The target was a bacterial polyketide cyclase: MSKPEFVYVIYIEASCEKVWDALIDPEMTKDYWGRHRNSSDWSKGAKWQHEDYDDPSKVAIAGTVIESERPHRLVLSWARPENLGDPDKVSRVTFTIEEQFGSTRLTVVHSELDDEMLRGVSAGWPPILSSMKTLLETGASMPMTRRRWKSGE

The starting binder was a nanobody (VHH): QVQLQESGGGLVQAGGSLRLSCAVSGSSISDYRMGWYRQAPGKQREFVASILSNGKAYYRDSVKGRFTISRDNAKNTVYLQMNSLKPEDTAVYYCNAQDWPTAEKPEVVNYWGQGTQVTVSS

Predicted structure:
């Protein structure tokens, strides 16, 4: 039985370069990604971490940069740190960023998920991506994604 | 096996400057995310700055524009230049080396120095 996949497509009134920067710039991600940041040198093969903005020793997700072709394609492996050594618990996220009809189309494919991870990313990606779009188009993120998420919110 | 030794702390008047150094032995700093944290009496340790092997730096909001982290891989040393110091910057400053998790070592590992005192008087 194949593993589940999450797919989300969103159109953003910003350049592909600005969409790319929104995914990796900690000053942007702190505002729309629950006061977290993505840290890496973003070259193919590099390590990357999704970490608390105020305490980078608190790492929620980690992985490897599988592909990095600014501004159009970013592919990351994705797991809780303790699960990186278990291939069955490592997922993959693909960001595809393309100019389409005068806008930027961002496609997010999160694959190799188990049922628990599918539920989590299906709940998390839509508000995160909506807030990123709002930040890029208006200069301010949605308030609901500015602070750390609590269990049951 | 990784050992971190801070130096350069001291007493300085508000508005002054200090440069902290962190000499690293037992491993190359090029393998780690290097950083500085600080702890004031009665408070929890807090992040100040970090720098990746490619030179990208991150700062706590309250120190942006005043503090600069840098690394010298040839000397295996990390620096924190602290300008426009304020009394609220008074703390013990700790150097940090973080080894990121991998499939082979799936744990976040942090190494810490013993700390150097910075005191900013008004």
């Amino acid at each position: 039985m194949s593993k589940p996949e999450f797919v989300y497509v969103i159109y953003i009134e910003a350049s592909c370069e600005k969409v790319w920067d929104a995914l990796i710039d900690p000053e942007m991600t702190k505002d729309y990604w629950g006061r977290h940041r993505n840290s890496s040198d973003w070259s193919k093969g590099a390590k990357w971490q999704h970490e608390d903005y105020d305490d980078p020793s608190k790492v929620a997700i980690a992985g490897t940069v599988i592909e990095s072709e600014r501004p159009h394609r970013l592919v990351l492996s994705w797991a809780r740190p303790e699960n990186l050594g278990d291939p069955d618990k490592v997922s993959r996220v693909t960001f595809t960023i393309e100019e389409q009809f005068g806008s930027t189309r961002l496609t997010v494919v999160h694959s190799e998920l188990d049922d628990e991870m599918l539920r989590g990313v299906s709940a998390g990606w839509p508000p995160i991506l909506s807030s990123m779009k709002t930040l890029l188009e208006t200069g301010a993120s949605m308030p609901m994604t500015r602070r750390r998420w609590k269990s049951g919110e | 096996q990784v050992q971190l030794q801070e130096s350069g702390g001291g007493l300085v008047q508000a508005g002054g400057s200090l440069r902290l150094s962190c000499a690293v032995s037992g491993s190359s700093i090029s393998d780690y995310r290097m950083g500085w944290y600080r702890q004031a009496p009665g408070k929890q340790r807090e992040f100040v700055a970090s720098i990746l092997s490619n030179g990208k730096a991150y700062y706590r909001d309250s120190v942006k524009g005043r503090f600069t982290i840098s690394r010298d891989n040839a000397k295996n040393t990390v620096y924190l230049q602290m300008n426009s110091l304020k009394p609220e910057d008074t703390a013990v400053y700790y150097c940090n080396a973080q080894d990121w998790p991998t499939a082979e070592k799936p744990e976040v590992v942090n190494y810490w120095g013993q700390g150097t005192q910075v005191t900013v008087s008004s």

The site centred on target strand residues R37, S39, K47, W48, Q49 and E51, bordered by loops carrying S40 to W42 and Y53 to V59, and by helical patches at P26 and at P81 and L84. The nanobody met it with all three binding loops (CDRs) and part of its framework. Numbering is sequential along each chain and follows no antibody scheme.

All structures and changes in binding were predicted, not measured. Each trial made replacements in the template, the best design up to that point.

## Trial 1

What R33Y+Q98D+P106Y did to predicted binding was reduce it sharply. The variant could not be placed reliably, so only the old contacts offered clues. Binder R33, in CDR1, had formed a salt bridge with target E51 and a hydrogen bond to S39. In CDR3, Q98 had hydrogen-bonded to target Q49 and the P56 backbone, while P106 lay against target E82. Tyrosine lacks arginine's charge and aspartate lacks glutamine's donor group, either of which may have mattered.

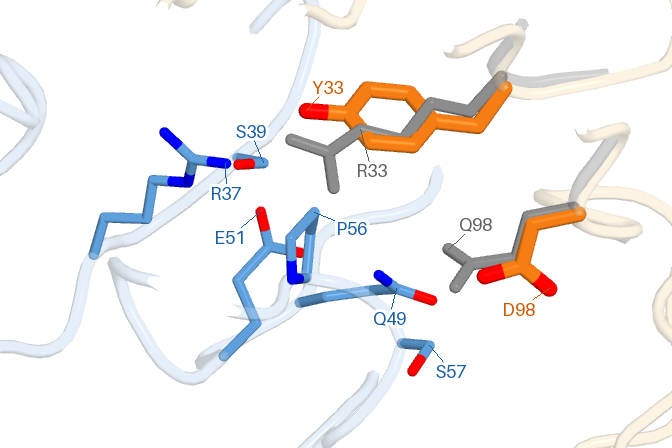
R33Y+Q98D laid onto the template's pose near target S39, Q49, E51 and P56, with old side chains gray, new ones orange and target residues blue. Only one of the repeated predictions is pictured each time, with dashes for its possible hydrogen bonds; a bond that most other predictions lack is treated as absent in the text.

## Trial 2

In silico, Y58H+P101A+T102L lowered affinity greatly, and no dependable complex emerged. Binder Y58, in CDR2, had rested against target P26 and R37. In CDR3, P101 had met target P81 and L84, and T102 had met target K47. Packing may have suffered at either end of the site.

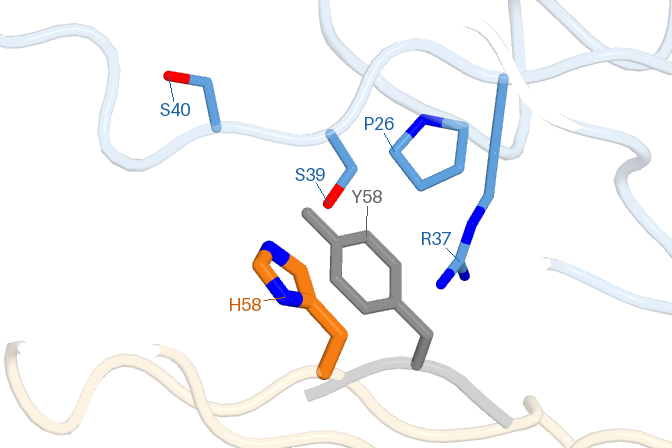
Y58H beside target P26, R37, S39 and S40.

## Trial 3

Predicted binding with Y58H+A103S+P106Y worsened greatly, leaving the binding mode uncertain. Binder A103, in CDR3, had only grazed target L84 and G85. The other replacements altered residues that had lain against target P26, R37 and E82. Both had appeared in earlier losses, but never alone, so neither could be singled out.

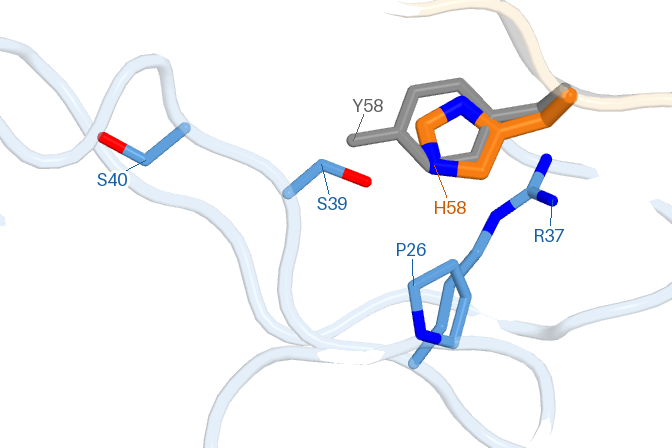
Y58H laid onto the template's pose near target P26 and R37.

## Trial 4

As for S50T+L52V+V108G, the binder was predicted to bind far worse and had no convincing placement. In CDR2, S50 had brushed target R37, and L52 had leaned on target S40. Binder V108, in CDR3, had sat against target V59 and P81. Glycine has no side chain to cover these nonpolar residues, which plausibly contributed.

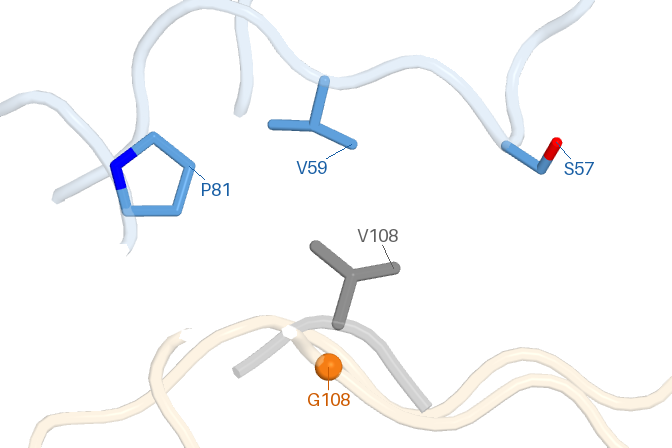
V108G beside target S57, V59 and P81.

## Trial 5

The computed effect of R33F+N54Q+Y59R was to reduce binding. Binder F33 still touched target S39 but could supply neither arginine's hydrogen bond to it nor the salt bridge to E51, a likely cost. In CDR2, Q54 only skimmed target D41, where asparagine had packed, and position 59 stayed peripheral. Binder D61 also lost its hydrogen bond to target Y53. The starting design remained the template.

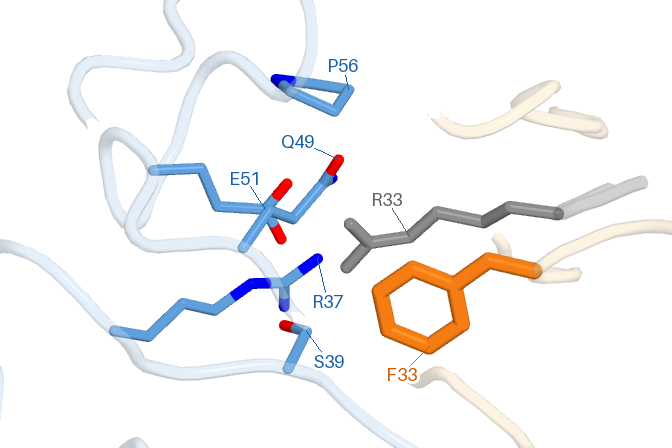
R33F among target R37, S39, Q49, E51 and P56.

## Trial 6

In silico, L52W+W100L+P101V raised affinity, and the variant became the template. In CDR2, the broad ring of W52 covered target S39, S40 and D41, where leucine had packed only against S40. In CDR3, the smaller L100 kept target K47 and Q49 but gave up S39, S40 and W48. Binder V101 retained packing with target P81 and L84 and added a backbone hydrogen bond to Q49, perhaps because valine has the backbone NH that proline lacks.

The binder also shifted, bringing its framework Y37 into a hydrogen bond with target R37 and moving its F47 from target P56 to R37 and Y53. The gain belonged to the combination.

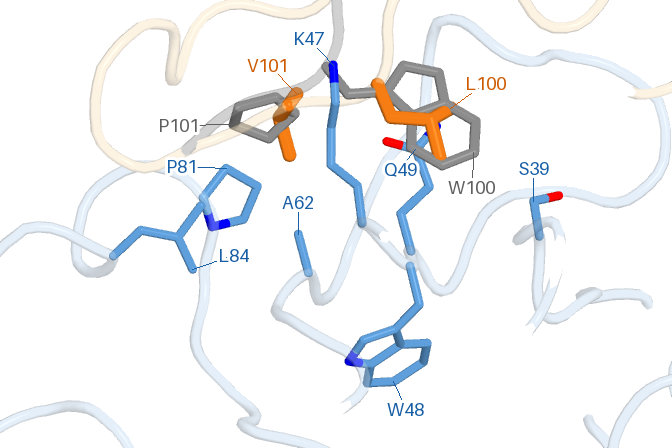
W100L+P101V near target K47, W48, Q49, P81 and L84.

## Trial 7

Modelled binding with W52A+Y58H+T102W worsened severely, with no trustworthy structure to inspect. Alanine removed the binder ring that had covered target S39 to D41, and histidine changed the partner of target P26. Tryptophan may also have been too bulky for the spot where binder T102 had met target K47.

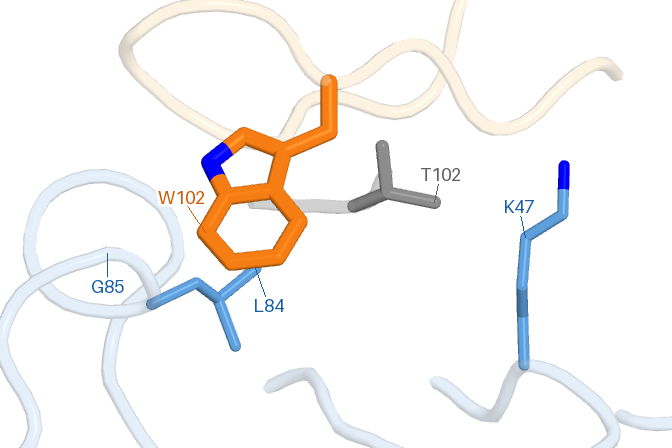
T102W laid onto the template's pose near target K47, L84 and G85.

## Trial 8

As for Y58P+Y59R+L100M, predicted binding ended up far weaker and the pose unresolved. Binder Y58 had contacted target P26, binder Y59 had grazed target E27, and binder L100 had lain along target K47 and Q49. Proline could have distorted the CDR2 backbone, although the flexible methionine and the new charge were also suspects.

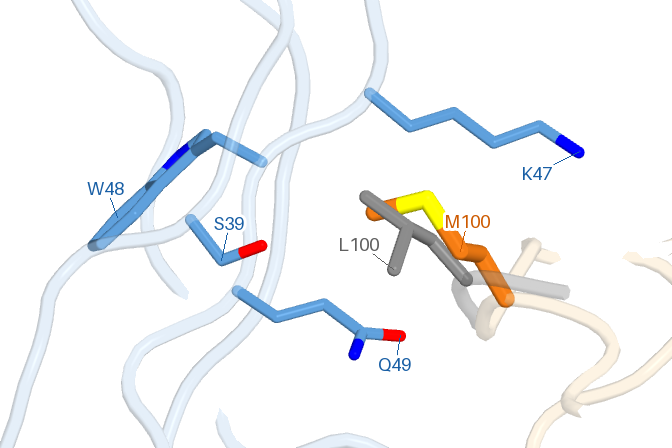
L100M beside target S39, K47, W48 and Q49.

## Trial 9

What W52L+Q98W+L100Q did to expected binding was cut it drastically. No reliable complex was obtained. The replacements shrank the binder's cover over target S39 to D41, removed the amide bonded to target Q49 and P56, and put a polar group where leucine had met target K47. Any of these could have hurt.

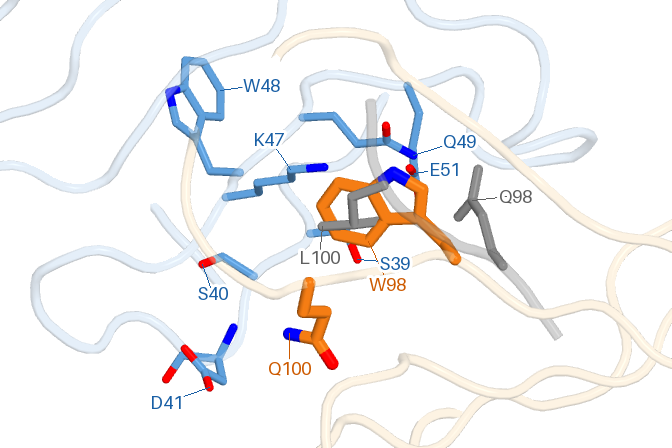
Q98W+L100Q near target S39, K47, W48, Q49 and E51.

## Trial 10

In silico, Q98L+L100W lowered affinity greatly. The side chain of binder L98 could not hydrogen-bond to target Q49 or the P56 backbone. The restored binder W100 spread over target K47, W48, Q49, A62 and L84 and hydrogen-bonded to Q49, while binder R33 and Y37 lost their bonds to target S39 and R37, respectively. Broader packing apparently did not compensate for the disrupted polar network.

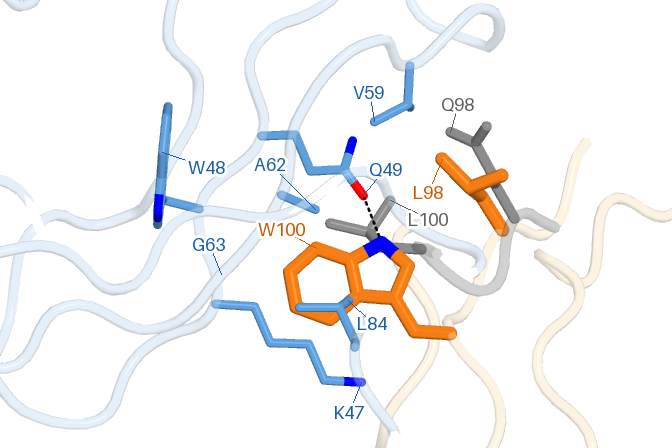
Q98L+L100W near target K47, W48, Q49 and L84, with the old binder laid onto the new pose.

## Trial 11

Predicted binding with N96H+T102S+P106T improved, and these CDR3 replacements were carried forward. Binder T106 packed against target E82, whereas proline had by then only grazed P81. Binder S102 eased away from target K47, and binder H96 lightly touched target S57 instead of P56.

These modest changes did not clearly explain the gain, which may have come from an accompanying shift in pose. Binder R33 gained a hydrogen bond to the target P56 backbone, and binder Y37 exchanged its bond to target R37 for bonds to D55 and the S57 backbone.

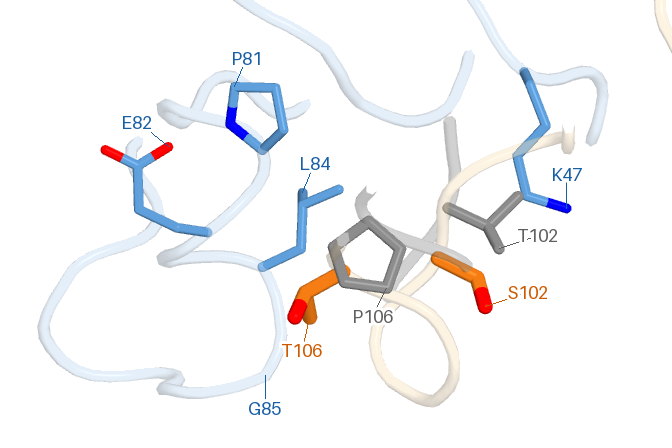
T102S+P106T near target K47, P81, E82 and L84.

## Trial 12

As for N54T+Y58N, the binder ended up with better predicted binding and became the template. In CDR2, T54 kept the contact with target D41. Binder N58 stayed against target P26 but surrendered tyrosine's packing with R37 and S39 and its hydrogen bonds to W42 and the S40 backbone.

Any compensation seemed to lie elsewhere. Binder Y37 returned from target D55 and S57 to R37, while binder F47 regained target Y53 and hydrogen-bonded through its own backbone to target D54. Neither replacement was tested alone.

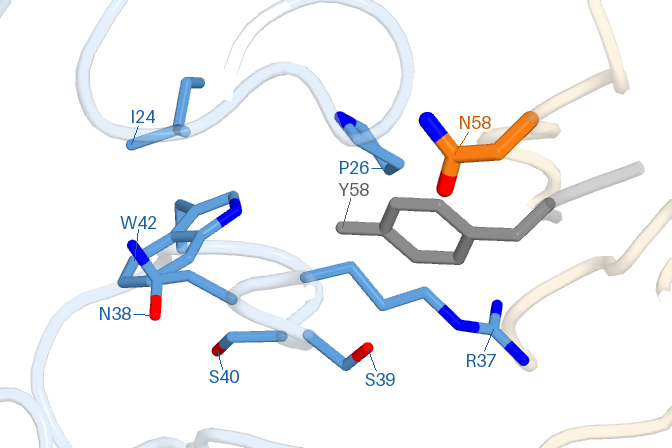
Y58N among target P26, R37, S39, S40 and W42.

## Trial 13

The modelled effect of R33H+S102A+T106V was a steep drop in binding, with no credible pose. Histidine, shorter than arginine and mostly neutral, was unlikely to preserve the CDR1 salt bridge to target E51. The CDR3 replacements also removed hydroxyl groups beside target K47 and P81, so the cause remained open.

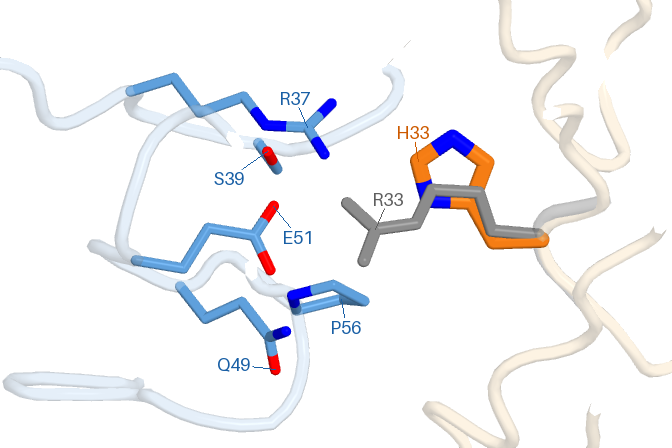
R33H laid onto the template's pose near target R37, S39 and E51.

## Trial 14

In silico, Y59V+D99L+N110F lowered affinity sharply. Binder D99, in CDR3, had formed a salt bridge with target K47, whereas leucine found no lasting partner. Binder F110 settled against target S57, and binder V59 remained marginal near target E27. The salt bridge from binder R60 to target D54 also vanished, as did CDR3 hydrogen bonds to target Q49 and K47. The polar losses probably outweighed the added packing.

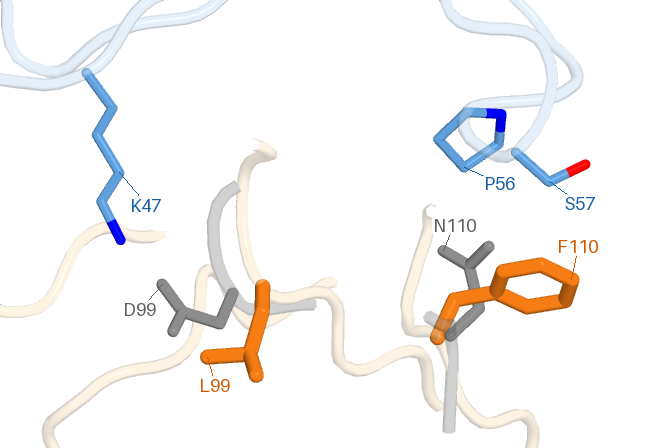
D99L+N110F near target K47, P56 and S57.

## Trial 15

Computed binding with K56Q+L100F worsened greatly. Binder position 56, in CDR2, only skirted target D41 and W42 before and after. Binder F100 extended its packing to target S39 but lost the backbone hydrogen bond to K47. The framework's polar links to target R37 and D54 disappeared too, suggesting that the larger ring or the lost charge had unsettled the fit.

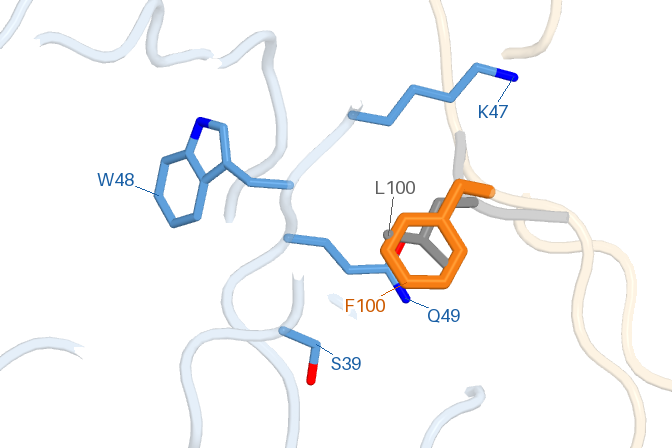
L100F beside target S39, K47, W48 and Q49.

## Trial 16

As for W52L+Q98N+S102T, the binder was expected to bind far worse. Its L52 only brushed target S40 and D41, and its T102 scarcely reached target K47. Binder N98 kept the hydrogen bond to target Q49 but lost the one to the P56 backbone, consistent with a side chain shorter by one carbon. The pose moved, drawing binder F47 away from target R37 and Y53.

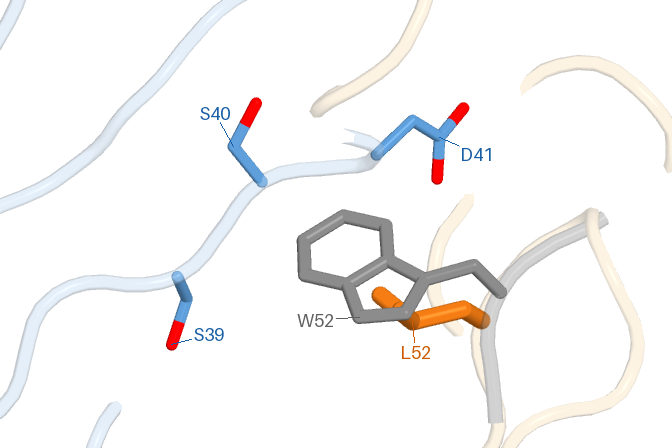
W52L beside target S39, S40 and D41.

## Trial 17

What Y59N+L100I+V101F did to predicted binding was weaken it severely, leaving the complex ill defined. Binder Y59 had been peripheral, but L100 and V101 had made backbone hydrogen bonds to target K47 and Q49, respectively. Isoleucine's branching near the backbone, or phenylalanine's bulk near target L84, might have spoiled that alignment.

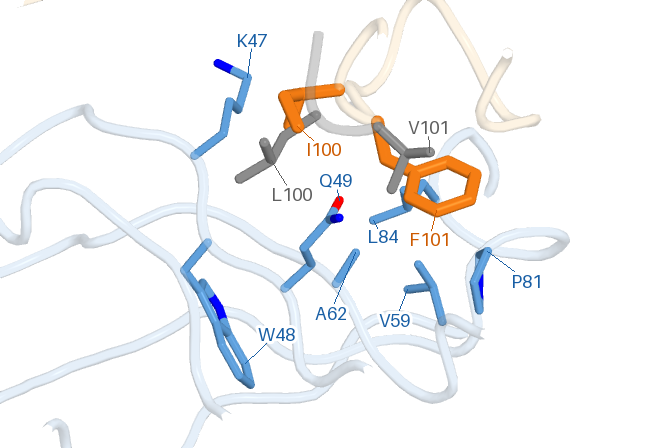
L100I+V101F near target K47, W48, Q49 and L84.

## Trial 18

In silico, Q98L+D99E+V101W lowered affinity greatly. Binder L98 again lacked the hydrogen bonds to target Q49 and P56. Binder E99 kept its charge yet lost the salt bridge to target K47, suggesting that geometry mattered too. Binder W101 packed against target K47, A62, G63 and L84, but its backbone bond moved from Q49 to K47, while binder L100 lost its own. The template stayed unchanged.

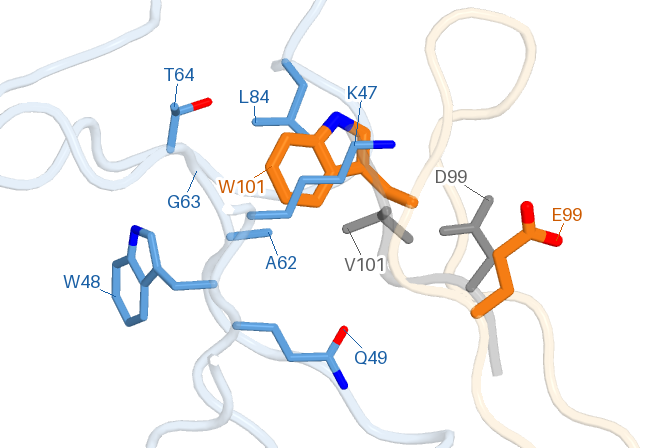
D99E+V101W near target K47, Q49, A62, G63 and L84.

## The design and its lessons

The best design came from trial 12 and carried L52W+N54T+Y58N+N96H+W100L+P101V+T102S+P106T. It was predicted to bind far better than the start, with a confidently modelled interface.

Its sequence was: QVQLQESGGGLVQAGGSLRLSCAVSGSSISDYRMGWYRQAPGKQREFVASIWSTGKANYRDSVKGRFTISRDNAKNTVYLQMNSLKPEDTAVYYCHAQDLVSAEKTEVVNYWGQGTQVTVSS

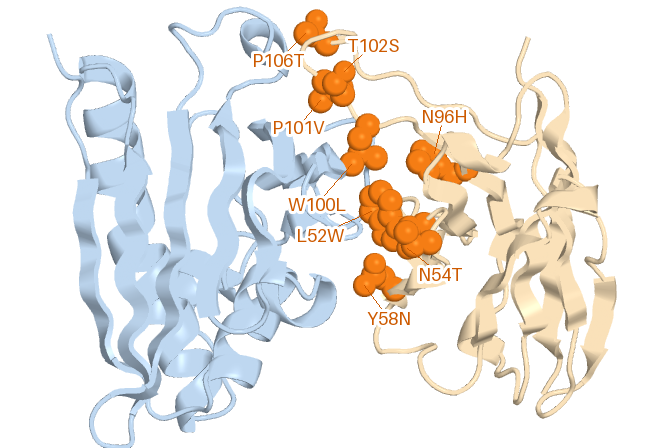
The whole final complex, with the target pale blue, the binder pale orange and side chains that differ from the start as orange spheres.

Because replacements always came in groups, preferences at single positions remained inferences. Along target K47 to Q49, the predictions favored a closely fitted CDR3: glutamine at 98 to reach both target Q49 and the P56 backbone, aspartate at 99 to pair with target K47, and moderately sized leucine and valine at 100 and 101, with their backbones hydrogen-bonded to the target. Small polar residues suited binder positions 102 and 106.

Elsewhere, they favored binder R33 opposite target E51, a broad tryptophan at binder 52 over target S39 to D41, and compact polar threonine and asparagine at binder 54 and 58. Framework Y37, F47 and R60 completed the interface against target R37, Y53 and D54.

The predictions disfavored combinations that removed the charge at binder 33 or 99, replaced Q98, shrank residue 52 or 108, or put histidine or proline at 58. They also argued against aromatic bulk at binder 100 or 101, where wider packing repeatedly came with the loss of nearby hydrogen bonds.